How a Nanobody Meets a YCII-Related Domain

Consider first the surface to be covered. The target is a YCII-related domain-containing protein from bacteria, and the chain used here may be only one domain of it. The face in question combines part of a helix, two stretches of strand and the loops beside them. Much of it is greasy, but charged side chains and exposed backbone interrupt the grease. The binder is a nanobody, a single antibody domain that reaches its target mainly through three loops, CDR1, CDR2 and CDR3.

Target: MSRYRLVVLSEPTAGKEDEYNEWYDQQHLGDLVAVDGIESAQRFRRVDGLPSEAAQVAPQRYLALYEIETDNIEDVLGDLMKRAGTTAMPISEALDLANATPWVFEEIGEPRKSEPPVS
Starting nanobody, the first parent sequence: QVQLVESGGGLVQPGGSLRLSCAASGFTFERYIMNWYRQVPGQGLEWVTSILGEDHARYADSVKGRFTVSRDNPKSTVSLQMNSLKPEDTGVYYCMAKSFFSAEIPHWGQGTQVTVSS

Predicted structure:
Amino acid sequence: MSRYRLVVLSEPTAGKEDEYNEWYDQQHLGDLVAVDGIESAQRFRRVDGLPSEAAQVAPQRYLALYEIETDNIEDVLGDLMKRAGTTAMPISEALDLANATPWVFEEIGEPRKSEPPVS
Amino acid sequence: QVQLVESGGGLVQPGGSLRLSCAASGFTFERYIMNWYRQVPGQGLEWVTSILGEDHARYADSVKGRFTVSRDNPKSTVSLQMNSLKPEDTGVYYCMAKSFFSAEIPHWGQGTQVTVSS
Repeated sequence: MSRYRLVVLSEPTAGKEDEYNEWYDQQHLGDLVAVDGIESAQRFRRVDGLPSEAAQVAPQRYLALYEIETDNIEDVLGDLMKRAGTTAMPISEALDLANATPWVFEEIGEPRKSEPPVS
Repeated sequence: QVQLVESGGGLVQPGGSLRLSCAASGFTFERYIMNWYRQVPGQGLEWVTSILGEDHARYADSVKGRFTVSRDNPKSTVSLQMNSLKPEDTGVYYCMAKSFFSAEIPHWGQGTQVTVSS
């Protein structure tokens, strides 16, 4: 089996941020992990206001990361697309669909972890 | 070898209706978000509607309640039912396919002309 990350940057529809977060947290992540091969899901918010002379910020405020483990990435992506927009995986109008940017990356190598400090 | 072919455009009076169709080939249709855009004379390209799955559709405010998009995944077609047409709906309507999972360049049809005039 190979490991992948589905990376989704997205933005709420203007004026619907609370509805977007509620749908994402209470419905969407669960629907995603129900797809065979999607092992986990976690959401993140863009950090704003960092001091930087050449600050580059994602245009979307939110990130969802999904861990995928599968022998066939095409089957996982196909199943996901078959479900998306149906009653099995409703897509809220609070998601700005035109501004959602999903990518799939394959894991290369093992995770490197920091070592605990000696003291 | 990817093809998107629009049809159903024409001349219609204000208040009339048209149904556009887009036939797709050369890709796995169900993995794509299907879209309609229009080129209005003297303006840029304007997003009209998108559809994901068979029943999840989004519409520009200017067409909500008047236009209905649908798709038939087994037949690899997307349709746009346009009702209560107005002169400002005049333009070239393009079908566009965008993969949900990549920054791949979208695939565009050649467009079909819709003219709303008395």

Residues are numbered sequentially along each chain. On the target, the helices offer Glu74, Leu77, Gly78, Leu80, Met81 and Lys82. The strands offer Leu6, Pro102, Trp103 and Val104, and the loops run through Ala84 to Thr86 and Ile91 to Ala98. Structures and binding outcomes alike come from a computer model, and nothing here was measured. Each round changes the current parent sequence, and a variant replaces that parent only if it is predicted to bind better.

Problem: Begin with Y32V/F101M. Tyr32 sits in the binder's CDR1 and Phe101 in its CDR3. The model cannot place the starting nanobody reliably on the target, so neither residue has a contact we can trust. Is the pair of substitutions an upgrade?

Solution: No, it is predicted to be more of a sidegrade, and the parent sequence stays. Val32 and Met101 have no dependable placement either. Without a trusted pose, the contacts cannot tell us why.

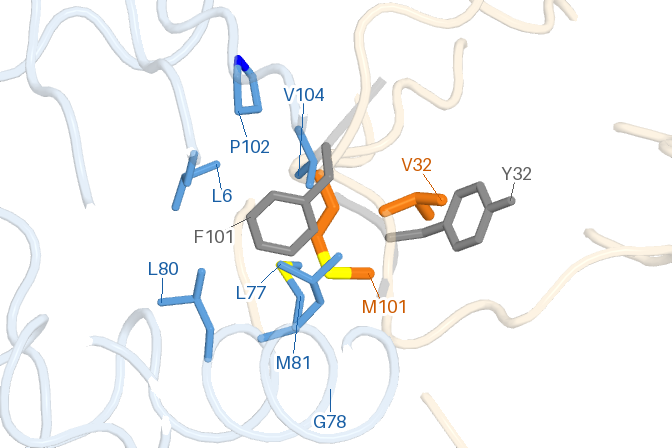
Y32V/F101M on the binder, old side chains gray and new ones orange, near target residues Leu77, Met81 and Pro102 in blue. In every panel, a dashed line is a polar contact in that particular model; the text follows the consensus of the predictions, so the two can differ.

Problem: Next comes R31W, in CDR1. Arg31 is long and positively charged, and it too has no reliable contact in the parent sequence. In what direction, if any, would R31W move binding to the target?

Solution: Upward, by the model's prediction, and the variant becomes the new parent sequence. Trp31 now has a trusted position against Glu74, Leu77 and Gly78 of the target's helix. A likely reason is that a broad aromatic ring suits the greasy part of this surface better than a charged chain does.

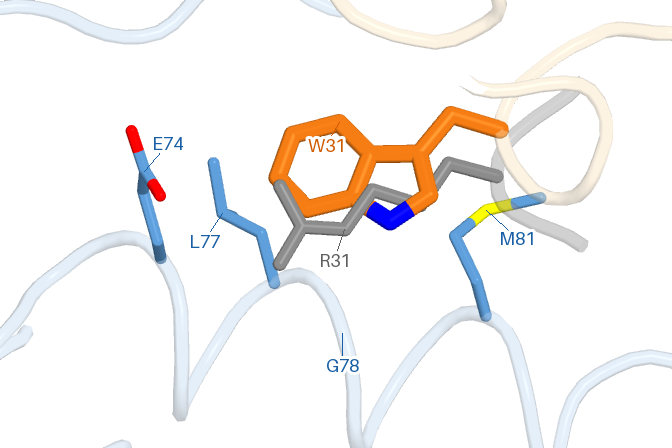
R31W on the binder, beside target residues Glu74, Leu77, Gly78 and Met81.

Problem: Now take R58Q/S102N. Arg58, in CDR2, forms a salt bridge with the target's Glu93, and its side chain hydrogen-bonds to the backbone of Ser92 and Leu95. Ser102, in CDR3, makes only slight contact with the target's Pro102. How does R58Q/S102N change binding?

Solution: It is predicted to boost binding, and both substitutions carry forward. Gln58 gives up the salt bridge, but its side chain hydrogen-bonds to the backbone of Leu95 and Leu97 and rests against Leu97. Asn102 pairs backbone to backbone with Pro102, touches Trp103, and hydrogen-bonds through its side chain to the backbone of Val104. His56 loses its contact with Gly85. Perhaps the added polar contacts outweigh the lost charge pair, though the two substitutions cannot be credited separately.

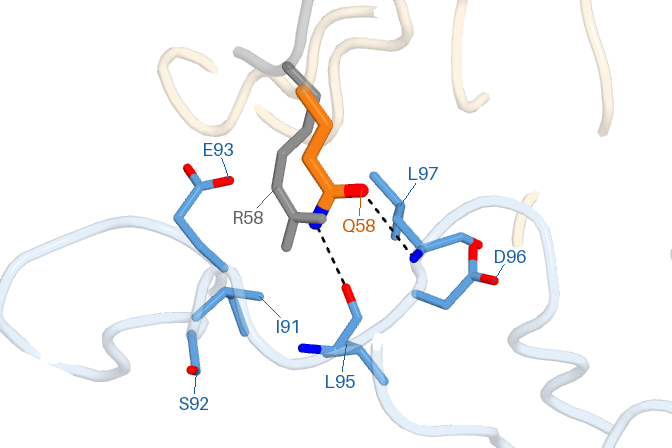
R58Q on the binder, beside target residues Glu93, Leu95 and Leu97.

Problem: What of Q58Y/F101M? In the parent sequence, Gln58 holds the backbone of Leu95 and Leu97. Phe101 sits among the target's Leu6, Leu77, Leu80, Met81, Pro102 and Val104. For binding to the target, is this variant an upgrade or a downgrade?

Solution: A downgrade, and a large one by prediction, so the parent sequence stays. The whole pose shifts. Tyr58 now hydrogen-bonds to the backbone of Ile91, while Met101 keeps only Leu77 and Met81. Trp31 loses Leu77 and Gly78, and a new salt bridge from Lys64 to Glu93 does not make up the difference. The thinner contact around residue 101 may contribute, but the pair leaves the blame shared.

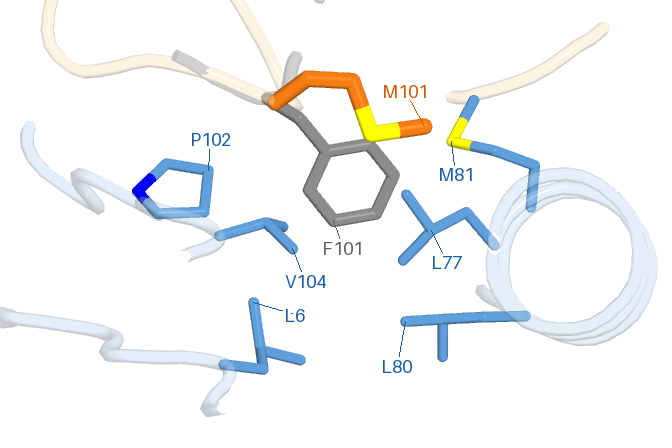
F101M on the binder, beside target residues Leu6, Leu77, Leu80, Met81, Pro102 and Val104.

Problem: Return to CDR1 with W31Y/I33F. Trp31 covers Glu74, Leu77 and Gly78, and Ile33 touches Leu97. What outcome should we predict for complex formation with the target?

Solution: Complex formation is predicted to be disfavoured, and the parent sequence stays. Tyr31 keeps only Gly78, whereas Phe33 still meets Leu97. The visible loss is at position 31, where the smaller ring of tyrosine may cover less of the helix. Still, the round does not separate the two substitutions.

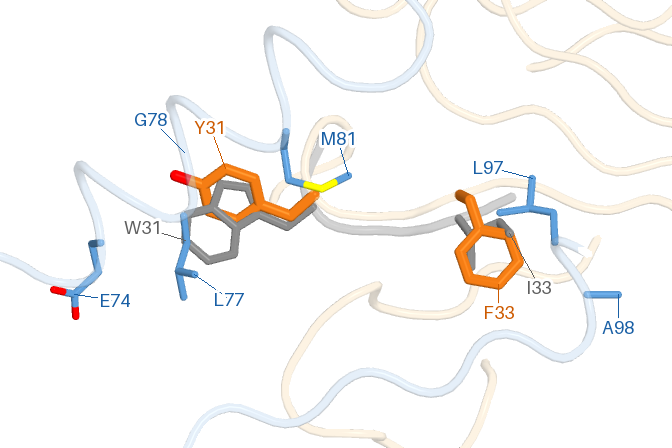
W31Y/I33F on the binder, beside target residues Glu74, Leu77, Gly78 and Leu97.

Problem: Consider F101H alone. Phe101 still lies in its greasy setting of Leu6, Leu77, Leu80, Met81, Pro102 and Val104. Could histidine there boost the avidity of the binder for the target?

Solution: No, it likely reduces binding, according to the model, and the parent sequence is kept. His101 makes only faint contact with Leu77, Trp103 and Val104. Trp47, Ser50 and His56 gain contacts with the target's loop at Leu97 and Ala98, while Trp31 loses Leu77 and Ile33 loses Leu97. Histidine is smaller and more polar than phenylalanine, which probably suits this greasy spot less well.

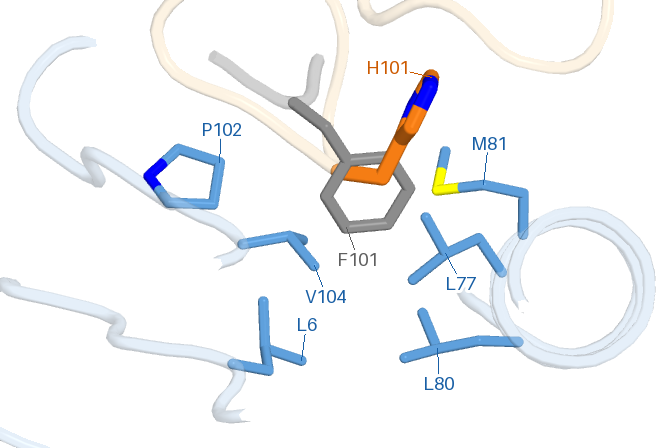
F101H on the binder, beside target residues Leu6, Leu77, Leu80, Met81, Pro102 and Val104.

Problem: One position earlier in CDR3 is Phe100, which rests against the target's Met81 and Pro102. The substitution is F100I, one greasy side chain for another. Is it an upgrade?

Solution: No, a downgrade by prediction, and the parent sequence stays. Yet Ile100 touches the same two residues, Met81 and Pro102. The listed contacts do not explain the loss, and it is better to say so than to invent a cause.

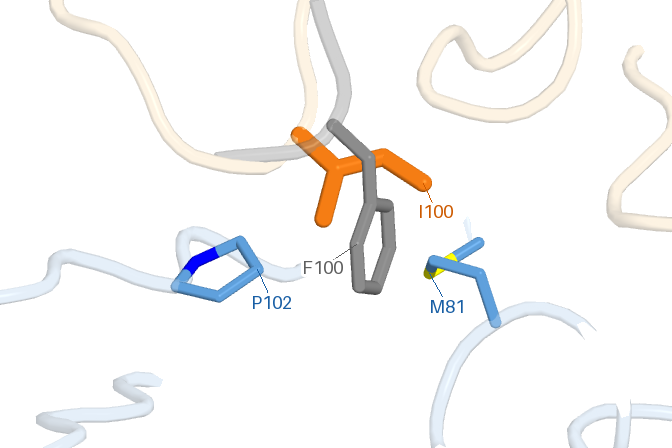
F100I on the binder, beside target residues Met81 and Pro102.

Problem: Move to CDR2 and G53Y. Gly53 has no side chain to offer and no steady contact with the target. In what direction, if any, would G53Y move binding?

Solution: Upward, the model predicts, and G53Y joins the parent sequence. Tyr53 lies against Met81 and Lys82. Around it, Trp31 gains Met81 and His56 gains Gly85. Gln58 trades its hydrogen bonds at Leu95 and Leu97 for one to the backbone of Ser92, and Phe100 loses Pro102. The likely gain is simply a side chain that reaches the target where glycine had none.

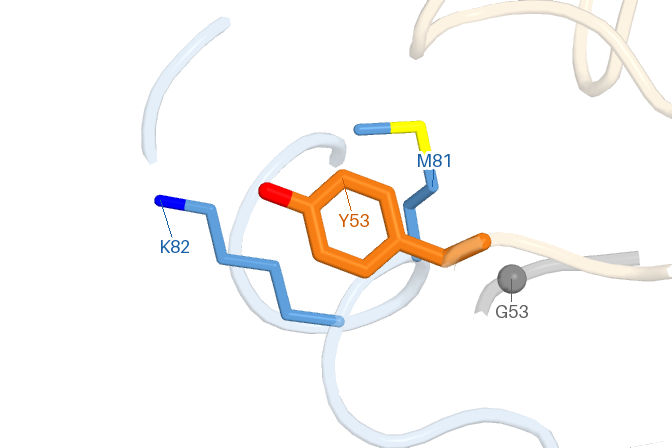
G53Y on the binder, beside target residues Met81 and Lys82.

Problem: Stay in CDR2 for E54A/H56Y. Glu54 has no steady contact. His56 touches Gly85 and Ile91 and hydrogen-bonds to the backbone of Ile91. How does the pair change binding to the target?

Solution: It is predicted to boost binding, and both substitutions carry forward. Tyr56 keeps Gly85 and Ile91, adds Leu97 and hydrogen-bonds to Glu93. Ala54 lies only lightly against Lys82, Ala84 and Thr86. Gln58 regains its hydrogen bonds to the backbone of Leu95 and Leu97, while Lys64 loses a salt bridge with Glu93. Tyrosine plausibly helps by being both large and able to hydrogen-bond, but the share owed to Ala54 is unknown.

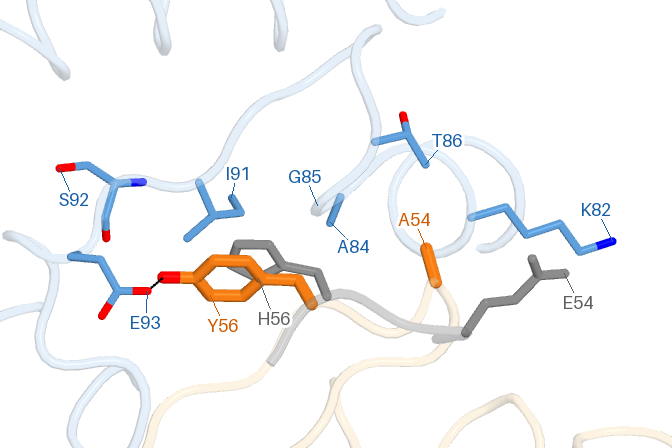
E54A/H56Y on the binder, beside target residues Lys82, Gly85, Ile91 and Glu93.

Problem: Does position 53 need its tyrosine? Tyr53 now touches Lys82, and the substitution is Y53L. For binding to the target, is the variant an upgrade or a downgrade?

Solution: Neither; the model sees a sideways move, and the parent sequence stays. Leu53 reaches both Met81 and Lys82, while Trp31 loses Gly78. Leucine can apparently fill this spot about as well, which suggests that the aromatic ring is not essential.

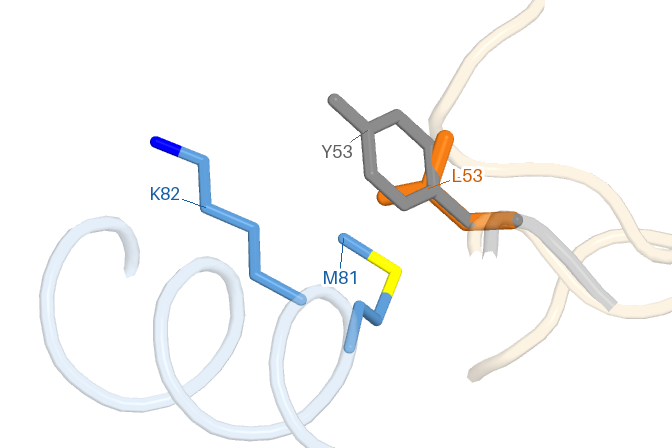
Y53L on the binder, beside target residues Met81 and Lys82.

Problem: Put the same question to position 56, with Y56L. Tyr56 touches Gly85, Ile91 and Leu97 and hydrogen-bonds to Glu93. What should we predict for complex formation?

Solution: Complex formation is predicted to be disfavoured, and Tyr56 remains in the parent sequence. Leu56 keeps Gly85 and Ile91 but loses both Leu97 and the hydrogen bond. Leucine is smaller and cannot hydrogen-bond through its side chain, so either shortfall could explain the result.

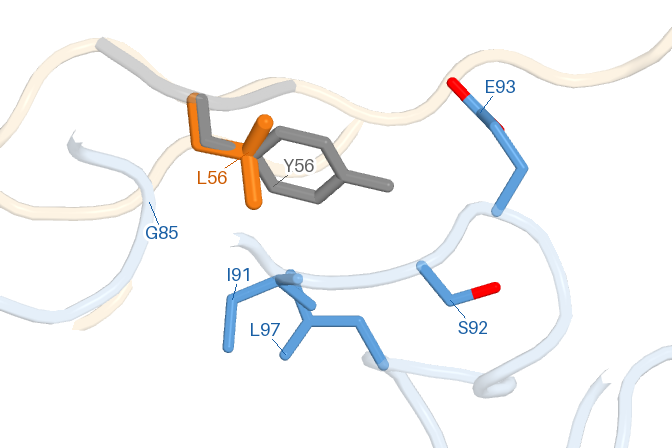
Y56L on the binder, beside target residues Gly85, Ile91, Glu93 and Leu97.

Problem: Look again at Phe101, which now touches Leu6, Leu77, Leu80, Pro102 and Val104. The substitution F101Y keeps the ring and adds a hydroxyl group. Could it boost the avidity of the binder for the target?

Solution: No, binding likely stays level by the model's account, and the parent sequence is unchanged. Tyr101 keeps Leu6, Leu77 and Val104 and loses Leu80 and Pro102, but its side chain gains a hydrogen bond to the backbone of Leu77. That bond may offset the lost greasy contact.

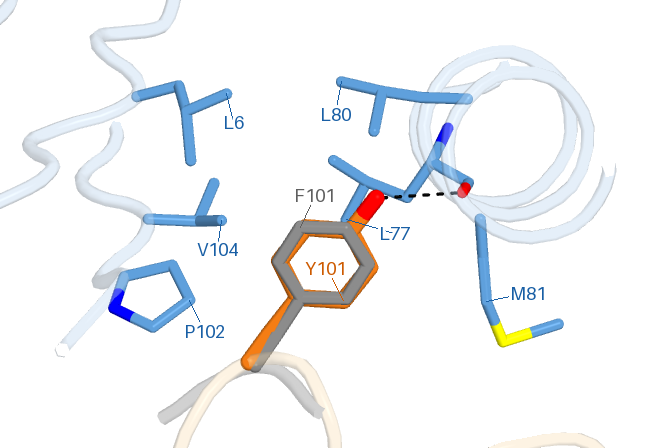
F101Y on the binder, beside target residues Leu6, Leu77, Leu80, Pro102 and Val104.

Problem: Position 53 returns with Y53Q, a polar and uncharged replacement for a tyrosine that touches Lys82. Is it an upgrade?

Solution: No, it is predicted to be more of a sidegrade, and the parent sequence stays. Gln53 also touches Lys82, and the binder's Glu104 picks up Trp103. Keeping the contact with Lys82 may be enough to hold binding level.

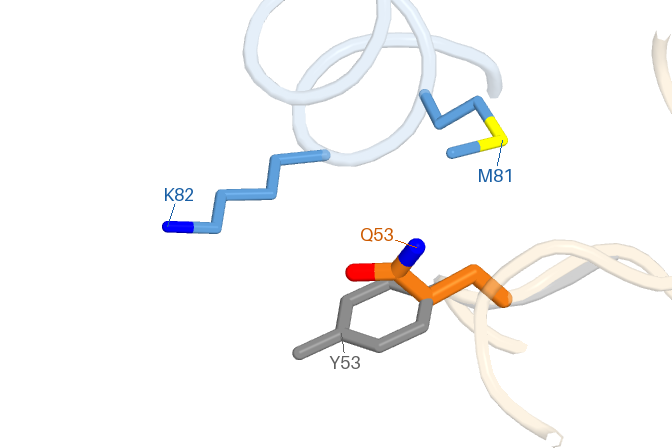
Y53Q on the binder, beside target residues Met81 and Lys82.

Problem: In CDR3, take S99H/F100S. Ser99 has no steady contact, and Phe100 now rests against Leu80 and Met81. In what direction, if any, would the pair move binding to the target?

Solution: No direction; binding is predicted to stay put, and so does the parent sequence. His99 finds no steady contact, Ser100 meets Met81 and Pro102 only weakly, and Trp31 loses Gly78. The contacts look poorer, yet the prediction does not fall, and they do not show why.

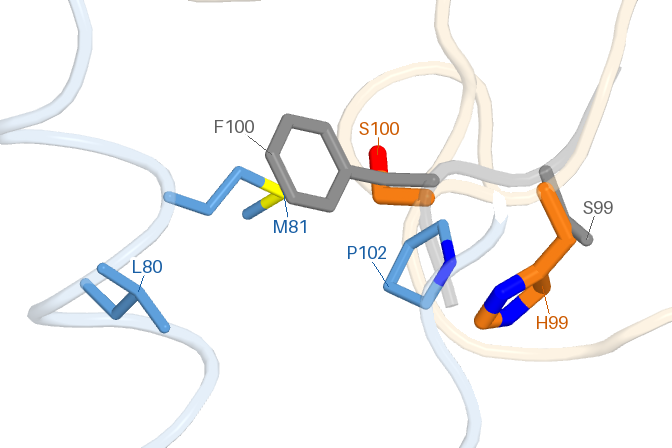
S99H/F100S on the binder, beside target residues Leu80, Met81 and Pro102.

Problem: Now try E104G/P106I, toward the end of CDR3. Neither Glu104 nor Pro106 has a steady contact with the target. How does the pair change binding?

Solution: It is predicted to leave binding as is, and the parent sequence stays. Gly104 lightly meets Trp103, and Ile106 touches nothing steadily. Ala103 gains contacts with Thr101 and Pro102, including a backbone-to-backbone hydrogen bond with Pro102. Trp31 loses Gly78 and Phe101 loses Leu6, so gains and losses may roughly cancel.

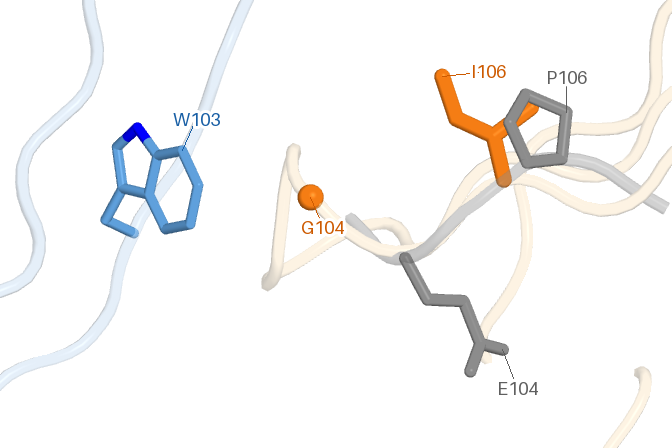
E104G/P106I on the binder, beside target residue Trp103.

Problem: Consider F100S/E104G. Phe100 touches Leu80 and Met81, and Glu104 has no steady contact. For binding to the target, is this variant an upgrade or a downgrade?

Solution: Neither; it is predicted to be a sideways move, and the parent sequence stands. Ser100 makes weak contact with Met81 and Pro102, and Gly104 with Trp103. Phe101 gains a backbone-to-backbone hydrogen bond with Val104, and Ala103 gains one with Pro102 along with contact to Thr101. Trp31 again loses Gly78, and Phe101 loses Leu6. The new backbone pairing may compensate for the lost greasy contact.

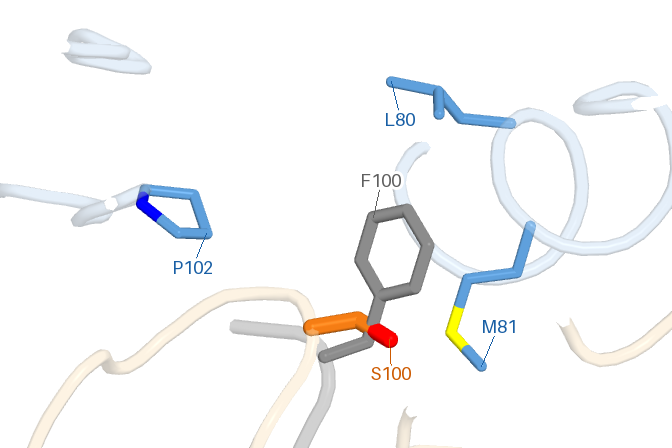
F100S on the binder, beside target residues Leu80, Met81 and Pro102.

The rounds end here. The best design is the parent sequence that emerged from E54A/H56Y, and it is predicted to bind far better than the starting nanobody. It carries R31W, G53Y, E54A, H56Y, R58Q and S102N.

Final design: QVQLVESGGGLVQPGGSLRLSCAASGFTFEWYIMNWYRQVPGQGLEWVTSILYADYAQYADSVKGRFTVSRDNPKSTVSLQMNSLKPEDTGVYYCMAKSFFNAEIPHWGQGTQVTVSS

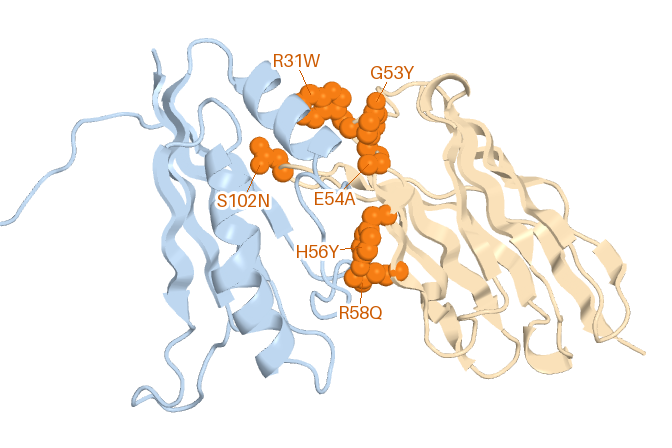
The whole complex, target in pale blue and binder in pale orange, with the side chains that differ from the start shown as orange spheres.

What, then, does this target want from a binder? The predictions favor a large aromatic residue at position 31, against the helix at Leu77, Gly78 and Met81. Tryptophan alone improves on arginine there, while the case against tyrosine is clouded by I33F. At position 101, phenylalanine or tyrosine suits the greasy ground between Leu6, Leu77 and Val104. Histidine is predicted to be worse, and methionine was never tested alone in a trusted pose.

In CDR2, position 53 favors a side chain over none, and tyrosine, leucine and glutamine perform alike. Position 56 favors tyrosine over leucine, in keeping with its reach to Leu97 and its hydrogen bond to Glu93. Gln58 and Asn102 offer side chains that hydrogen-bond to exposed backbone, at Leu95 and Leu97 and at Val104. They arrived together, so their separate worth remains open.

What should a designer avoid? The predictions advise against histidine at 101, leucine at 56 and the pair Q58Y/F101M. Position 100 calls for caution: isoleucine alone is predicted to hurt, yet serine in two pairs holds level in a later parent sequence, and the contacts do not reconcile these results. The tested pairs at 99, 104 and 106 bring no predicted gain, so the clearer opportunities lie where a side chain can meet the helix, the greasy strands or the open backbone of the loop.